# Mutating a minibinder against a Vibrio phospholipase

The target was a Vibrio phospholipase, possibly just one domain of it.

Target sequence: MSKLKELCKELENRFSTKFFVYLPKGYNERDEKWPLIISLHGSGERGTDLELLKKEGMPKLIEEGVEFPFVMVFPQCEKFSAWEPDRIKLLVDEIVDTYHVDQSRLYLTGYSLGGYGTWATAIKYPDLFAAIAPICGFAMLGDVARLSKIPVWTFHGENDEVMPYKFTEEIANIINKNGGNAKFTLYSDTGHNCWDEAYKSEDLYNWFTSYKKH

Starting binder: SKVEKLVKLLIKAYMKLKDEEYLDKIKKLVDENIKDKKYNERFDHMIIMIKQFVKYKDEGDDELYEQAKKDVAKMFKEQFGIDPEDLGFKFDDD

In silico complex, binder last:
Amino acid sequence: MSKLKELCKELENRFSTKFFVYLPKGYNERDEKWPLIISLHGSGERGTDLELLKKEGMPKLIEEGVEFPFVMVFPQCEKFSAWEPDRIKLLVDEIVDTYHVDQSRLYLTGYSLGGYGTWATAIKYPDLFAAIAPICGFAMLGDVARLSKIPVWTFHGENDEVMPYKFTEEIANIINKNGGNAKFTLYSDTGHNCWDEAYKSEDLYNWFTSYKKH
Amino acid sequence: SKVEKLVKLLIKAYMKLKDEEYLDKIKKLVDENIKDKKYNERFDHMIIMIKQFVKYKDEGDDELYEQAKKDVAKMFKEQFGIDPEDLGFKFDDD
Repeated sequence: MSKLKELCKELENRFSTKFFVYLPKGYNERDEKWPLIISLHGSGERGTDLELLKKEGMPKLIEEGVEFPFVMVFPQCEKFSAWEPDRIKLLVDEIVDTYHVDQSRLYLTGYSLGGYGTWATAIKYPDLFAAIAPICGFAMLGDVARLSKIPVWTFHGENDEVMPYKFTEEIANIINKNGGNAKFTLYSDTGHNCWDEAYKSEDLYNWFTSYKKH
Repeated sequence: SKVEKLVKLLIKAYMKLKDEEYLDKIKKLVDENIKDKKYNERFDHMIIMIKQFVKYKDEGDDELYEQAKKDVAKMFKEQFGIDPEDLGFKFDDD
């Protein structure tokens, strides 16, 4: 039985958004606030069928039986579209209003197109997330110079033929040159699908929870 | 290729006229004609970067515009083999 609950919400009459919600073990048994991860999928999972999200990333791991001590939310982007930062902001607002979420521990991650979405959302809403993990994505270099206050852990595969890793390398360098806190992991024998390695790492989830907004 | 030539024309039309119909045509053309999944995915990135470039051009922040111009030019040359000058980009770099 899948632990991913399907929902659809009209966010401020702007975004009809389908998403999965995962609730951690013990969520309904105690009145406690949980850290939140929003995770953004890549180009291949766009559409109207939420089951596509189970092919990759954290939804795939959950379906394989991995348990996470987070409230987790997996929105779907429409075919032929890209992630809109305002959609993600409004989704966070909906989730924190509906579930027992610790608003000082909001985290954003995504891979490929979702890596772009992670960068773009943090750039527009720099005070929203306690930490972000953009994976094999891209951003305009002029935009990332302003990411001086958000902890970043970004990942890329050295053999990525879709998005050259040097874009992510340059982004991390610019952030750190401007007084930011960007950690960069390059996987030497990995192509575009480096999110497989990144999302299996316990270090990522421990790293997230080491950061809190004030 | 013929697909790449059409994409160049549609990009130039979008940058001049700013009608998103041209971007929609690019998306459809690529989806119908480019079956290599990795190469197809690069066009998603291209469309996003072009939209951001046009946004910065319109907003009048010269520093962001000049950096966006460099970012887009680099993407075209490295990922598509397209000379940025063929799309009307001009650079003063040596």

Every structure and binding outcome here was computed, and nothing was measured.

## p.Asp44Val/p.Glu78Lys

Binder Asp44, in helix 3, hydrogen-bonded to target Ser43 and formed a salt bridge with target Arg46. Binder Glu78, in helix 4, grazed target Phe167.

Predicted binding was much weaker than in the starting design, which remained the working design. Val44 only brushed target Arg46 and Leu113, and Lys78 found no steady partner. Valine cannot replace the carboxylate's polar bonds, a plausible cause.

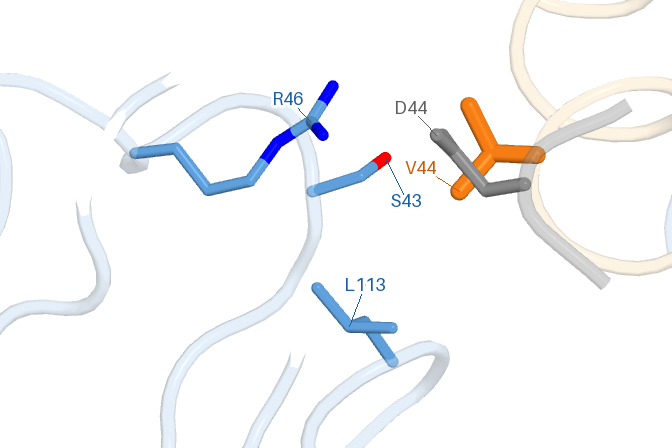
The p.Asp44Val site with target Ser43, Arg46 and Leu113, showing the old side chain in gray, the new one in orange and target residues in blue. In every panel, a dashed line is a polar contact in that particular model; the text counts only contacts that most of the models share.

## p.Ile48Ala/p.Asp71Tyr

Binder Ile48, in helix 3, sat against target Ala82, Tyr116 and Phe138. Binder Asp71, in helix 4, touched target Met140 and Leu141, hydrogen-bonding to the latter's backbone.

This variant was a far weaker predicted binder than the working design. It had no reliable pose, so lost hydrophobic packing at 48 and crowding at 71 were only guesses.

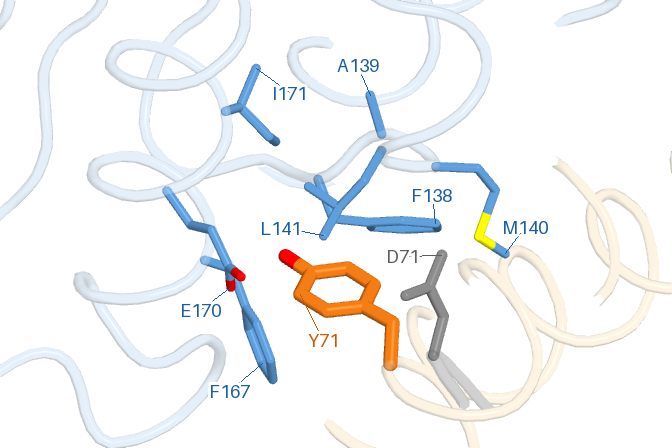
The p.Asp71Tyr site with target Phe138 through Leu141, Phe167, Glu170 and Ile171.

## p.Asp44Ala/p.Leu64Gly

Binder Asp44 held target Ser43 and Arg46, while binder Leu64, in helix 4, rested on target Gly142.

Binding-wise, the prediction was severely impaired, and no dependable complex emerged. Alanine cannot form a salt bridge and glycine tends to destabilize helices, so either could have been responsible.

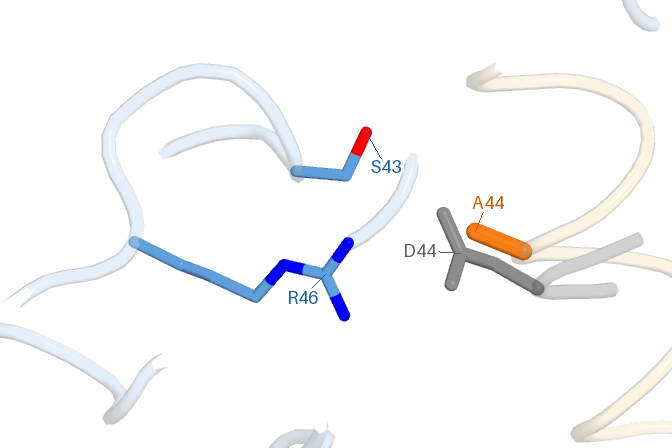
The p.Asp44Ala site with target Ser43 and Arg46.

## p.Arg42His/p.Gln67Leu

Binder Arg42, in helix 3, hydrogen-bonded to the backbone of target Glu161 and lay against target Val162. Binder Gln67, in helix 4, touched target Leu141.

The modelled association was much weaker than the working design's. His42 bonded to the target's Val162 backbone instead, Leu67 only skimmed target Gly142, and binder Asp44 lost its bond to target Ser43. Histidine's shorter reach may have disturbed the polar network.

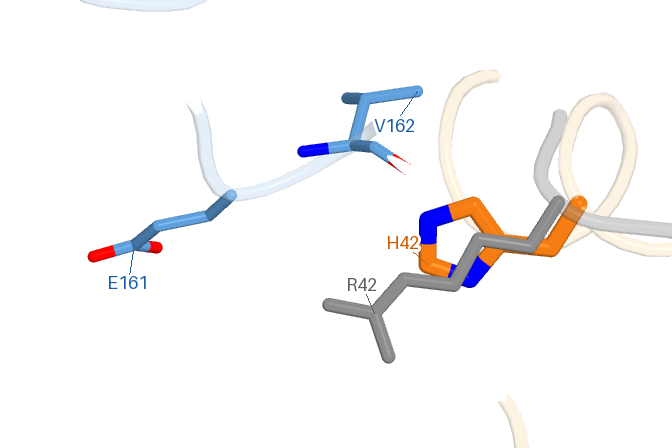
The p.Arg42His site with target Glu161 and Val162.

## p.Phe53Ile/p.Ala68Ile

Binder Phe53, in helix 3, and Ala68, in helix 4, both lightly touched target Met140.

The variant was expected to bind far less well. Ile53 had no steady contact, while Ile68 pressed against target Met140 and Leu141. The pose shifted, and binder Asp71 lost its backbone hydrogen bond, suggesting limited room at 68.

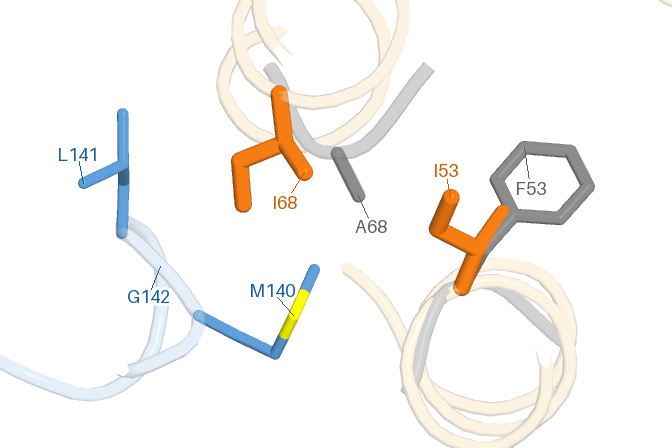
The p.Phe53Ile/p.Ala68Ile sites with target Met140, Leu141 and Gly142, with the old binder overlaid on the new pose.

## p.Ile48Thr/p.Lys74Glu

Binder Ile48 contacted target Ala82, Tyr116 and Phe138, whereas binder Lys74, in helix 4, grazed target Phe167.

Predicted binding was badly impaired, with no trustworthy pose. Like alanine, threonine offers less hydrophobic surface than isoleucine, which might matter against aromatic rings. The charge reversal could also have contributed.

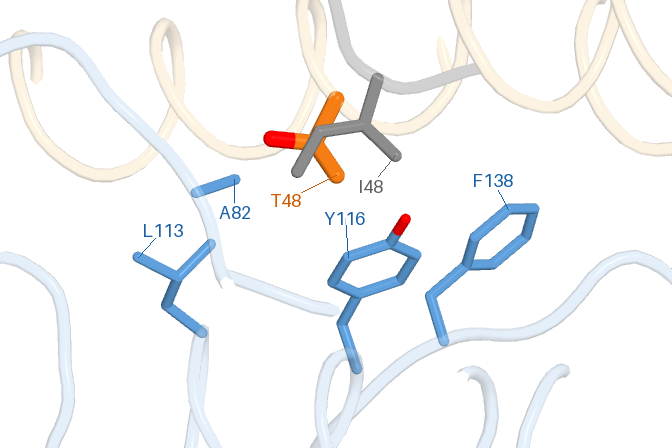
The p.Ile48Thr site with target Ala82, Leu113, Tyr116 and Phe138.

## p.Phe53Trp/p.Leu64Met

Binder Phe53 brushed target Met140, and binder Leu64 lay on target Gly142.

The computed interaction was weaker than in the working design. Trp53 remained peripheral, and Met64 touched target Gly142 and Asp143. Binder Asp44 lost its bond to target Ser43, but the contacts gave no clear explanation.

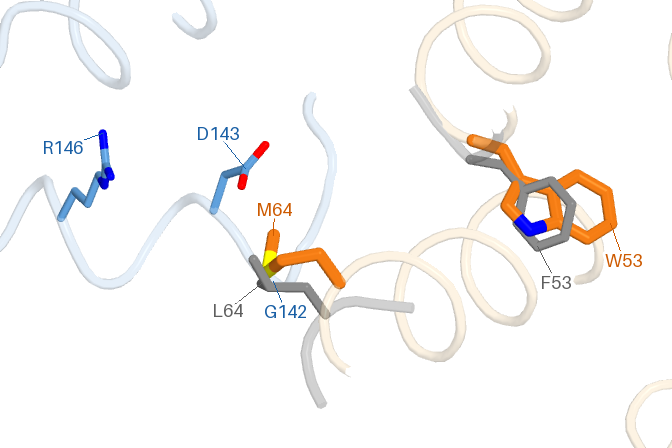
The p.Phe53Trp/p.Leu64Met sites with target Gly142, Asp143 and Arg146.

## p.Arg42Met/p.Gln79Arg

Binder Arg42 bonded to the target's Glu161 backbone. Binder Gln79, in helix 4, bonded to the target's Val162 backbone and touched target Pro164.

This was a weaker predicted binder than the working design. Met42 still touched target Val162 and Arg79 still touched target Pro164, but both backbone bonds disappeared. Packing alone apparently could not replace them.

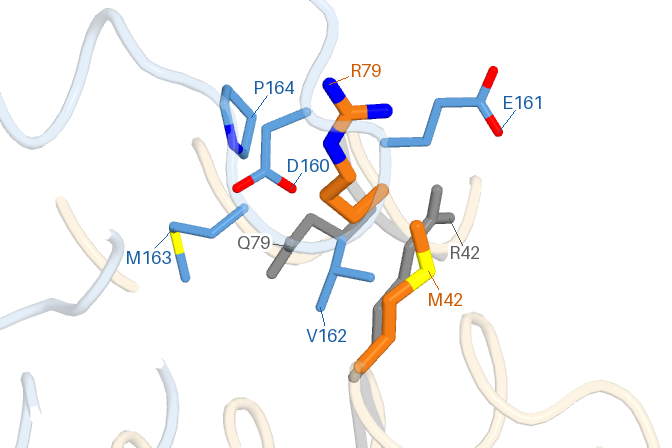
The p.Arg42Met/p.Gln79Arg sites with target Asp160 through Pro164.

## p.Lys27Tyr/p.Asp71Gln

Binder Lys27, in helix 2, lay against target Phe80 and bonded to its backbone. Binder Asp71 contacted target Met140 and bonded to the target's Leu141 backbone.

Binding-wise, the prediction improved, making this the working design. Tyr27 kept only the packing, while Gln71 bonded to the backbones of target Ala139 and Leu141. Glutamine's longer, neutral side chain can both donate and accept hydrogen bonds, which probably suited this loop, though its contribution was not isolated.

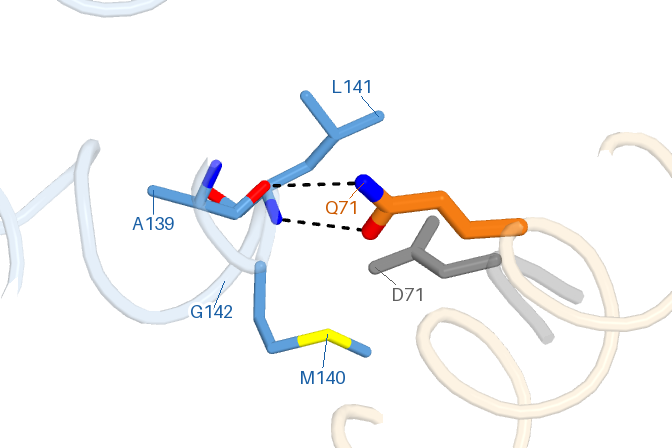
The p.Asp71Gln site with target Ala139, Met140, Leu141 and Gly142.

## p.Asp31Ser/p.Glu41Ser

Binder Asp31, in helix 2, rested on target Phe80. Binder Glu41, in helix 3, now only grazed target Ser43, Val162 and His192.

Predicted binding was weaker than in the new working design. Ser31 lost steady contact, and Ser41 touched target Val162. Serine may have been too short to reach the original partners.

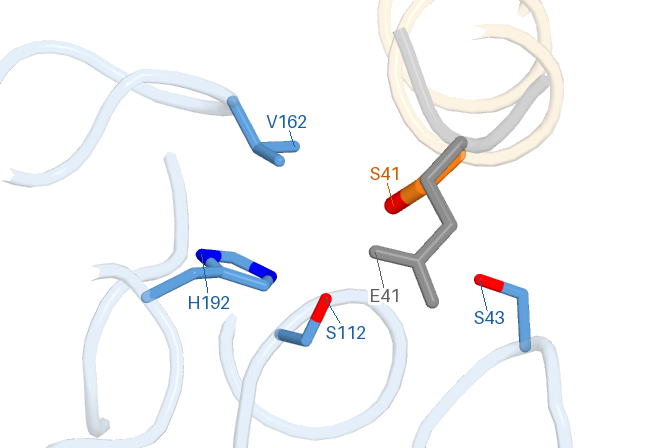
The p.Glu41Ser site with target Ser43, Ser112, Val162 and His192.

## p.Asp31Leu/p.Gln71Trp

Binder Asp31 touched target Phe80, and binder Gln71 bonded to the backbones of target Ala139 and Leu141.

The variant was a much poorer predicted binder, and its placement was unreliable. Together with the tyrosine result, this suggested that large rings fit badly at 71.

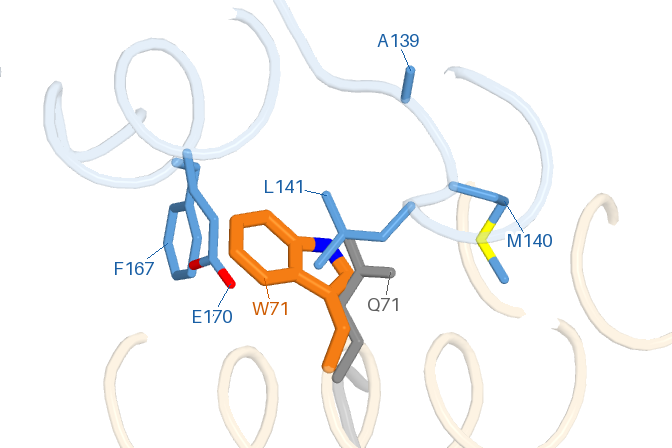
The p.Gln71Trp site with target Ala139, Met140, Leu141, Phe167 and Glu170.

## p.Lys38Ala/p.Ala68Lys

Binder Lys38, in helix 3, formed a salt bridge with target Glu161 and touched target Val162. Binder Ala68 skimmed target Met140.

Modelled binding was heavily impaired. Ala38 lost the bridge, while Lys68 touched target Met140 and paired with target Asp143. The new bridge seemingly could not offset losing the old one, or the added bulk at 68.

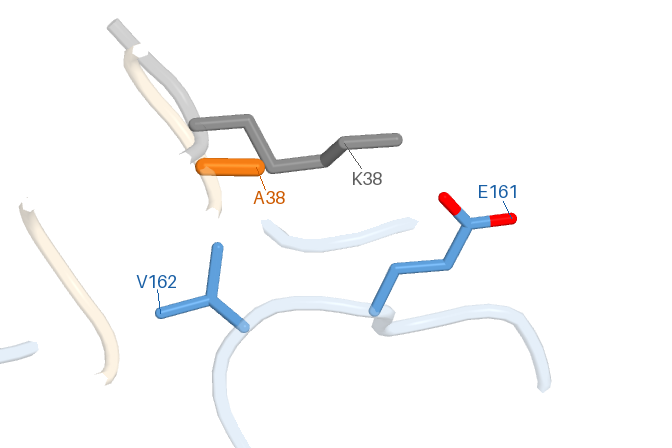
The p.Lys38Ala site with target Glu161 and Val162.

## p.Gln71Arg/p.Glu78Asn

Binder Gln71 held the target's Ala139 and Leu141 backbones, while binder Glu78 had no steady partner.

The computed association was far weaker than the working design's. Arg71 left that loop for target Glu170, and Asn78 remained unengaged. The lost backbone bonds were the likeliest cause.

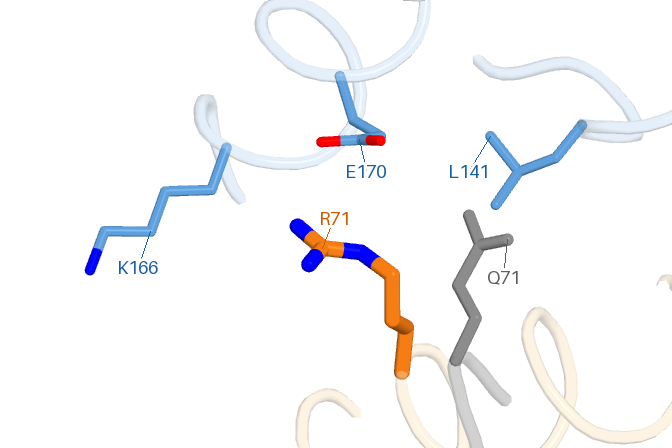
The p.Gln71Arg site with target Leu141, Lys166 and Glu170, with the old binder overlaid on the new pose.

## p.Tyr27Asn/p.Leu64Lys

Binder Tyr27 rested on target Phe80, and binder Leu64 on target Gly142.

This variant was a stronger predicted binder and became the working design. Both contacts survived, Lys64 added a salt bridge to target Asp143, and binder Asp31 gained one to target Lys79. Charge pairing plausibly helped, since lysine supplied a positive charge that leucine, glycine and methionine lacked, though either mutation could have contributed.

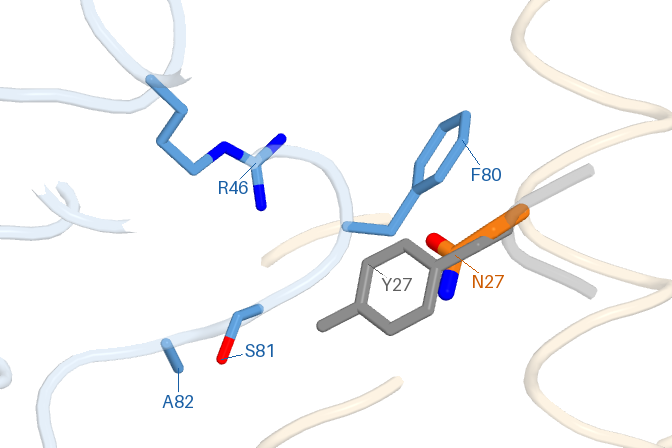
The p.Tyr27Asn site with target Arg46, Phe80, Ser81 and Ala82.

## p.Glu41Lys/p.Arg42Ile

Binder Glu41 and Arg42 both touched target Val162, and Arg42 also bonded to the target's Glu161 backbone.

Binding-wise, the prediction was impaired. Both replacements still touched target Val162, but the backbone bond vanished. Its loss was common to every substitution at 42 and so was a reasonable suspect.

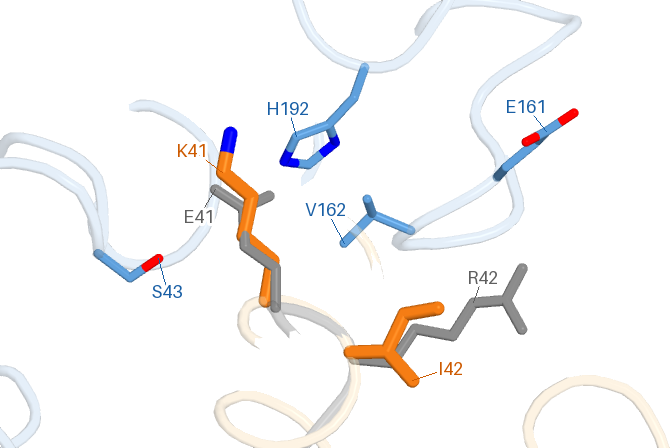
The p.Glu41Lys/p.Arg42Ile sites with target Ser43, Glu161, Val162 and His192.

## p.Gln52Tyr/p.Met75Tyr

Binder Gln52, in helix 3, touched target Met140. Binder Met75, in helix 4, had no steady target contact.

Predicted binding was stronger, and this became the working design. Tyr52 lay against target Met140 and Tyr116, hydrogen-bonding to the latter. Tyr75 covered target Met163, Pro164 and Phe167 and bonded to the target's Val162 backbone. Binder Gln79 also gained a bond to the target's Glu161 backbone. A ring tipped with a hydroxyl probably suited these greasy patches with polar edges, though the credit could not be divided.

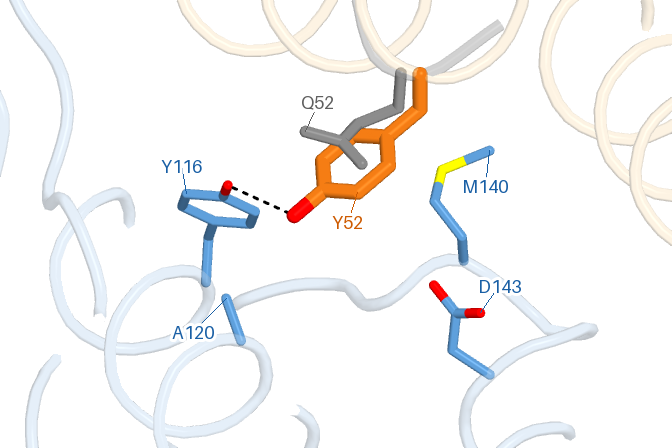
The p.Gln52Tyr site with target Tyr116, Ala120, Met140 and Asp143.

## p.Asp31Leu/p.Tyr52Asp

Binder Asp31 paired with target Lys79 and touched target Phe80. Binder Tyr52 contacted target Met140 and bonded to target Tyr116.

The variant was a weaker predicted binder than the working design. Leu31 kept the packing but lost the salt bridge, while Asp52 retained tyrosine's partners. Binder Glu41 lost the hydrogen bonds it had in the working design to target Ser112 and His192. Those losses, or a negative charge near target Asp143, might explain the decline.

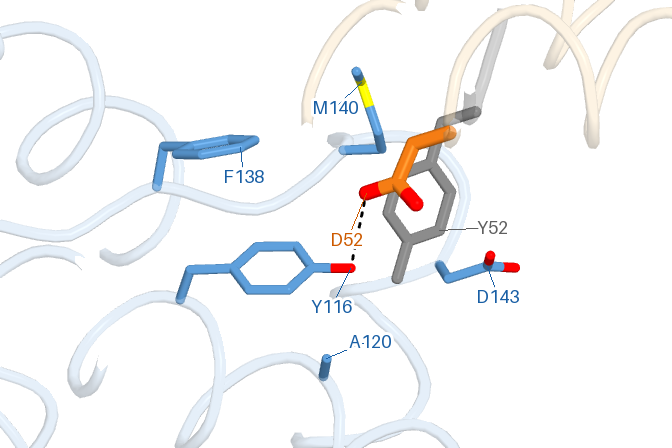
The p.Tyr52Asp site with target Tyr116, Ala120, Phe138, Met140 and Asp143.

## The final design and what the predictions favor

The best design was p.Lys27Asn/p.Gln52Tyr/p.Leu64Lys/p.Asp71Gln/p.Met75Tyr. It had a confidently modelled interface and far better predicted binding than the starting design.

Final binder: SKVEKLVKLLIKAYMKLKDEEYLDKINKLVDENIKDKKYNERFDHMIIMIKYFVKYKDEGDDEKYEQAKKQVAKYFKEQFGIDPEDLGFKFDDD

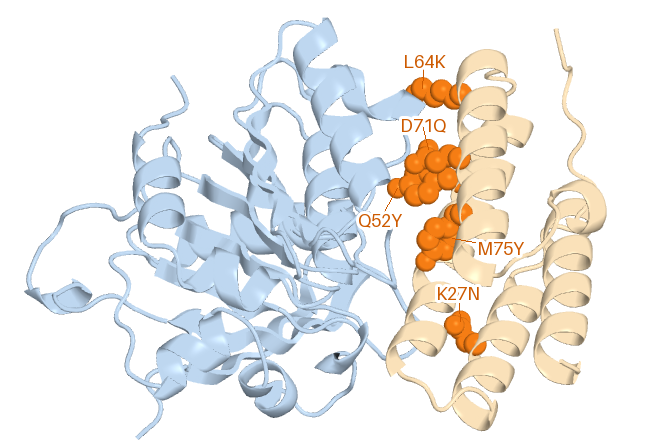
The final complex, with the target in pale blue, the binder in pale orange and side chains that differ from the start as orange spheres.

All mutations came in pairs, so individual preferences remain inferences. The predictions favor a hydrophobic center, with binder Ile48 against target Tyr116 and Phe138, the latter also contacted by untested binder His45 and Met49. They also favor tyrosines at binder 52 and 75, combining packing with hydrogen bonds.

Around that center, they favor complementary charges: binder Asp31, Lys38, Asp44 and Lys64 opposite target Lys79, Glu161, Arg46 and Asp143, respectively. Binder Arg42, Gln71 and Gln79 supply polar groups that reach the target's loop backbones, and binder Glu41 reaches target Ser112 and His192.

The predictions argue against shrinking binder 48, enlarging 68, putting an aromatic or arginine at 71, or trading established salt bridges and backbone bonds for packing alone.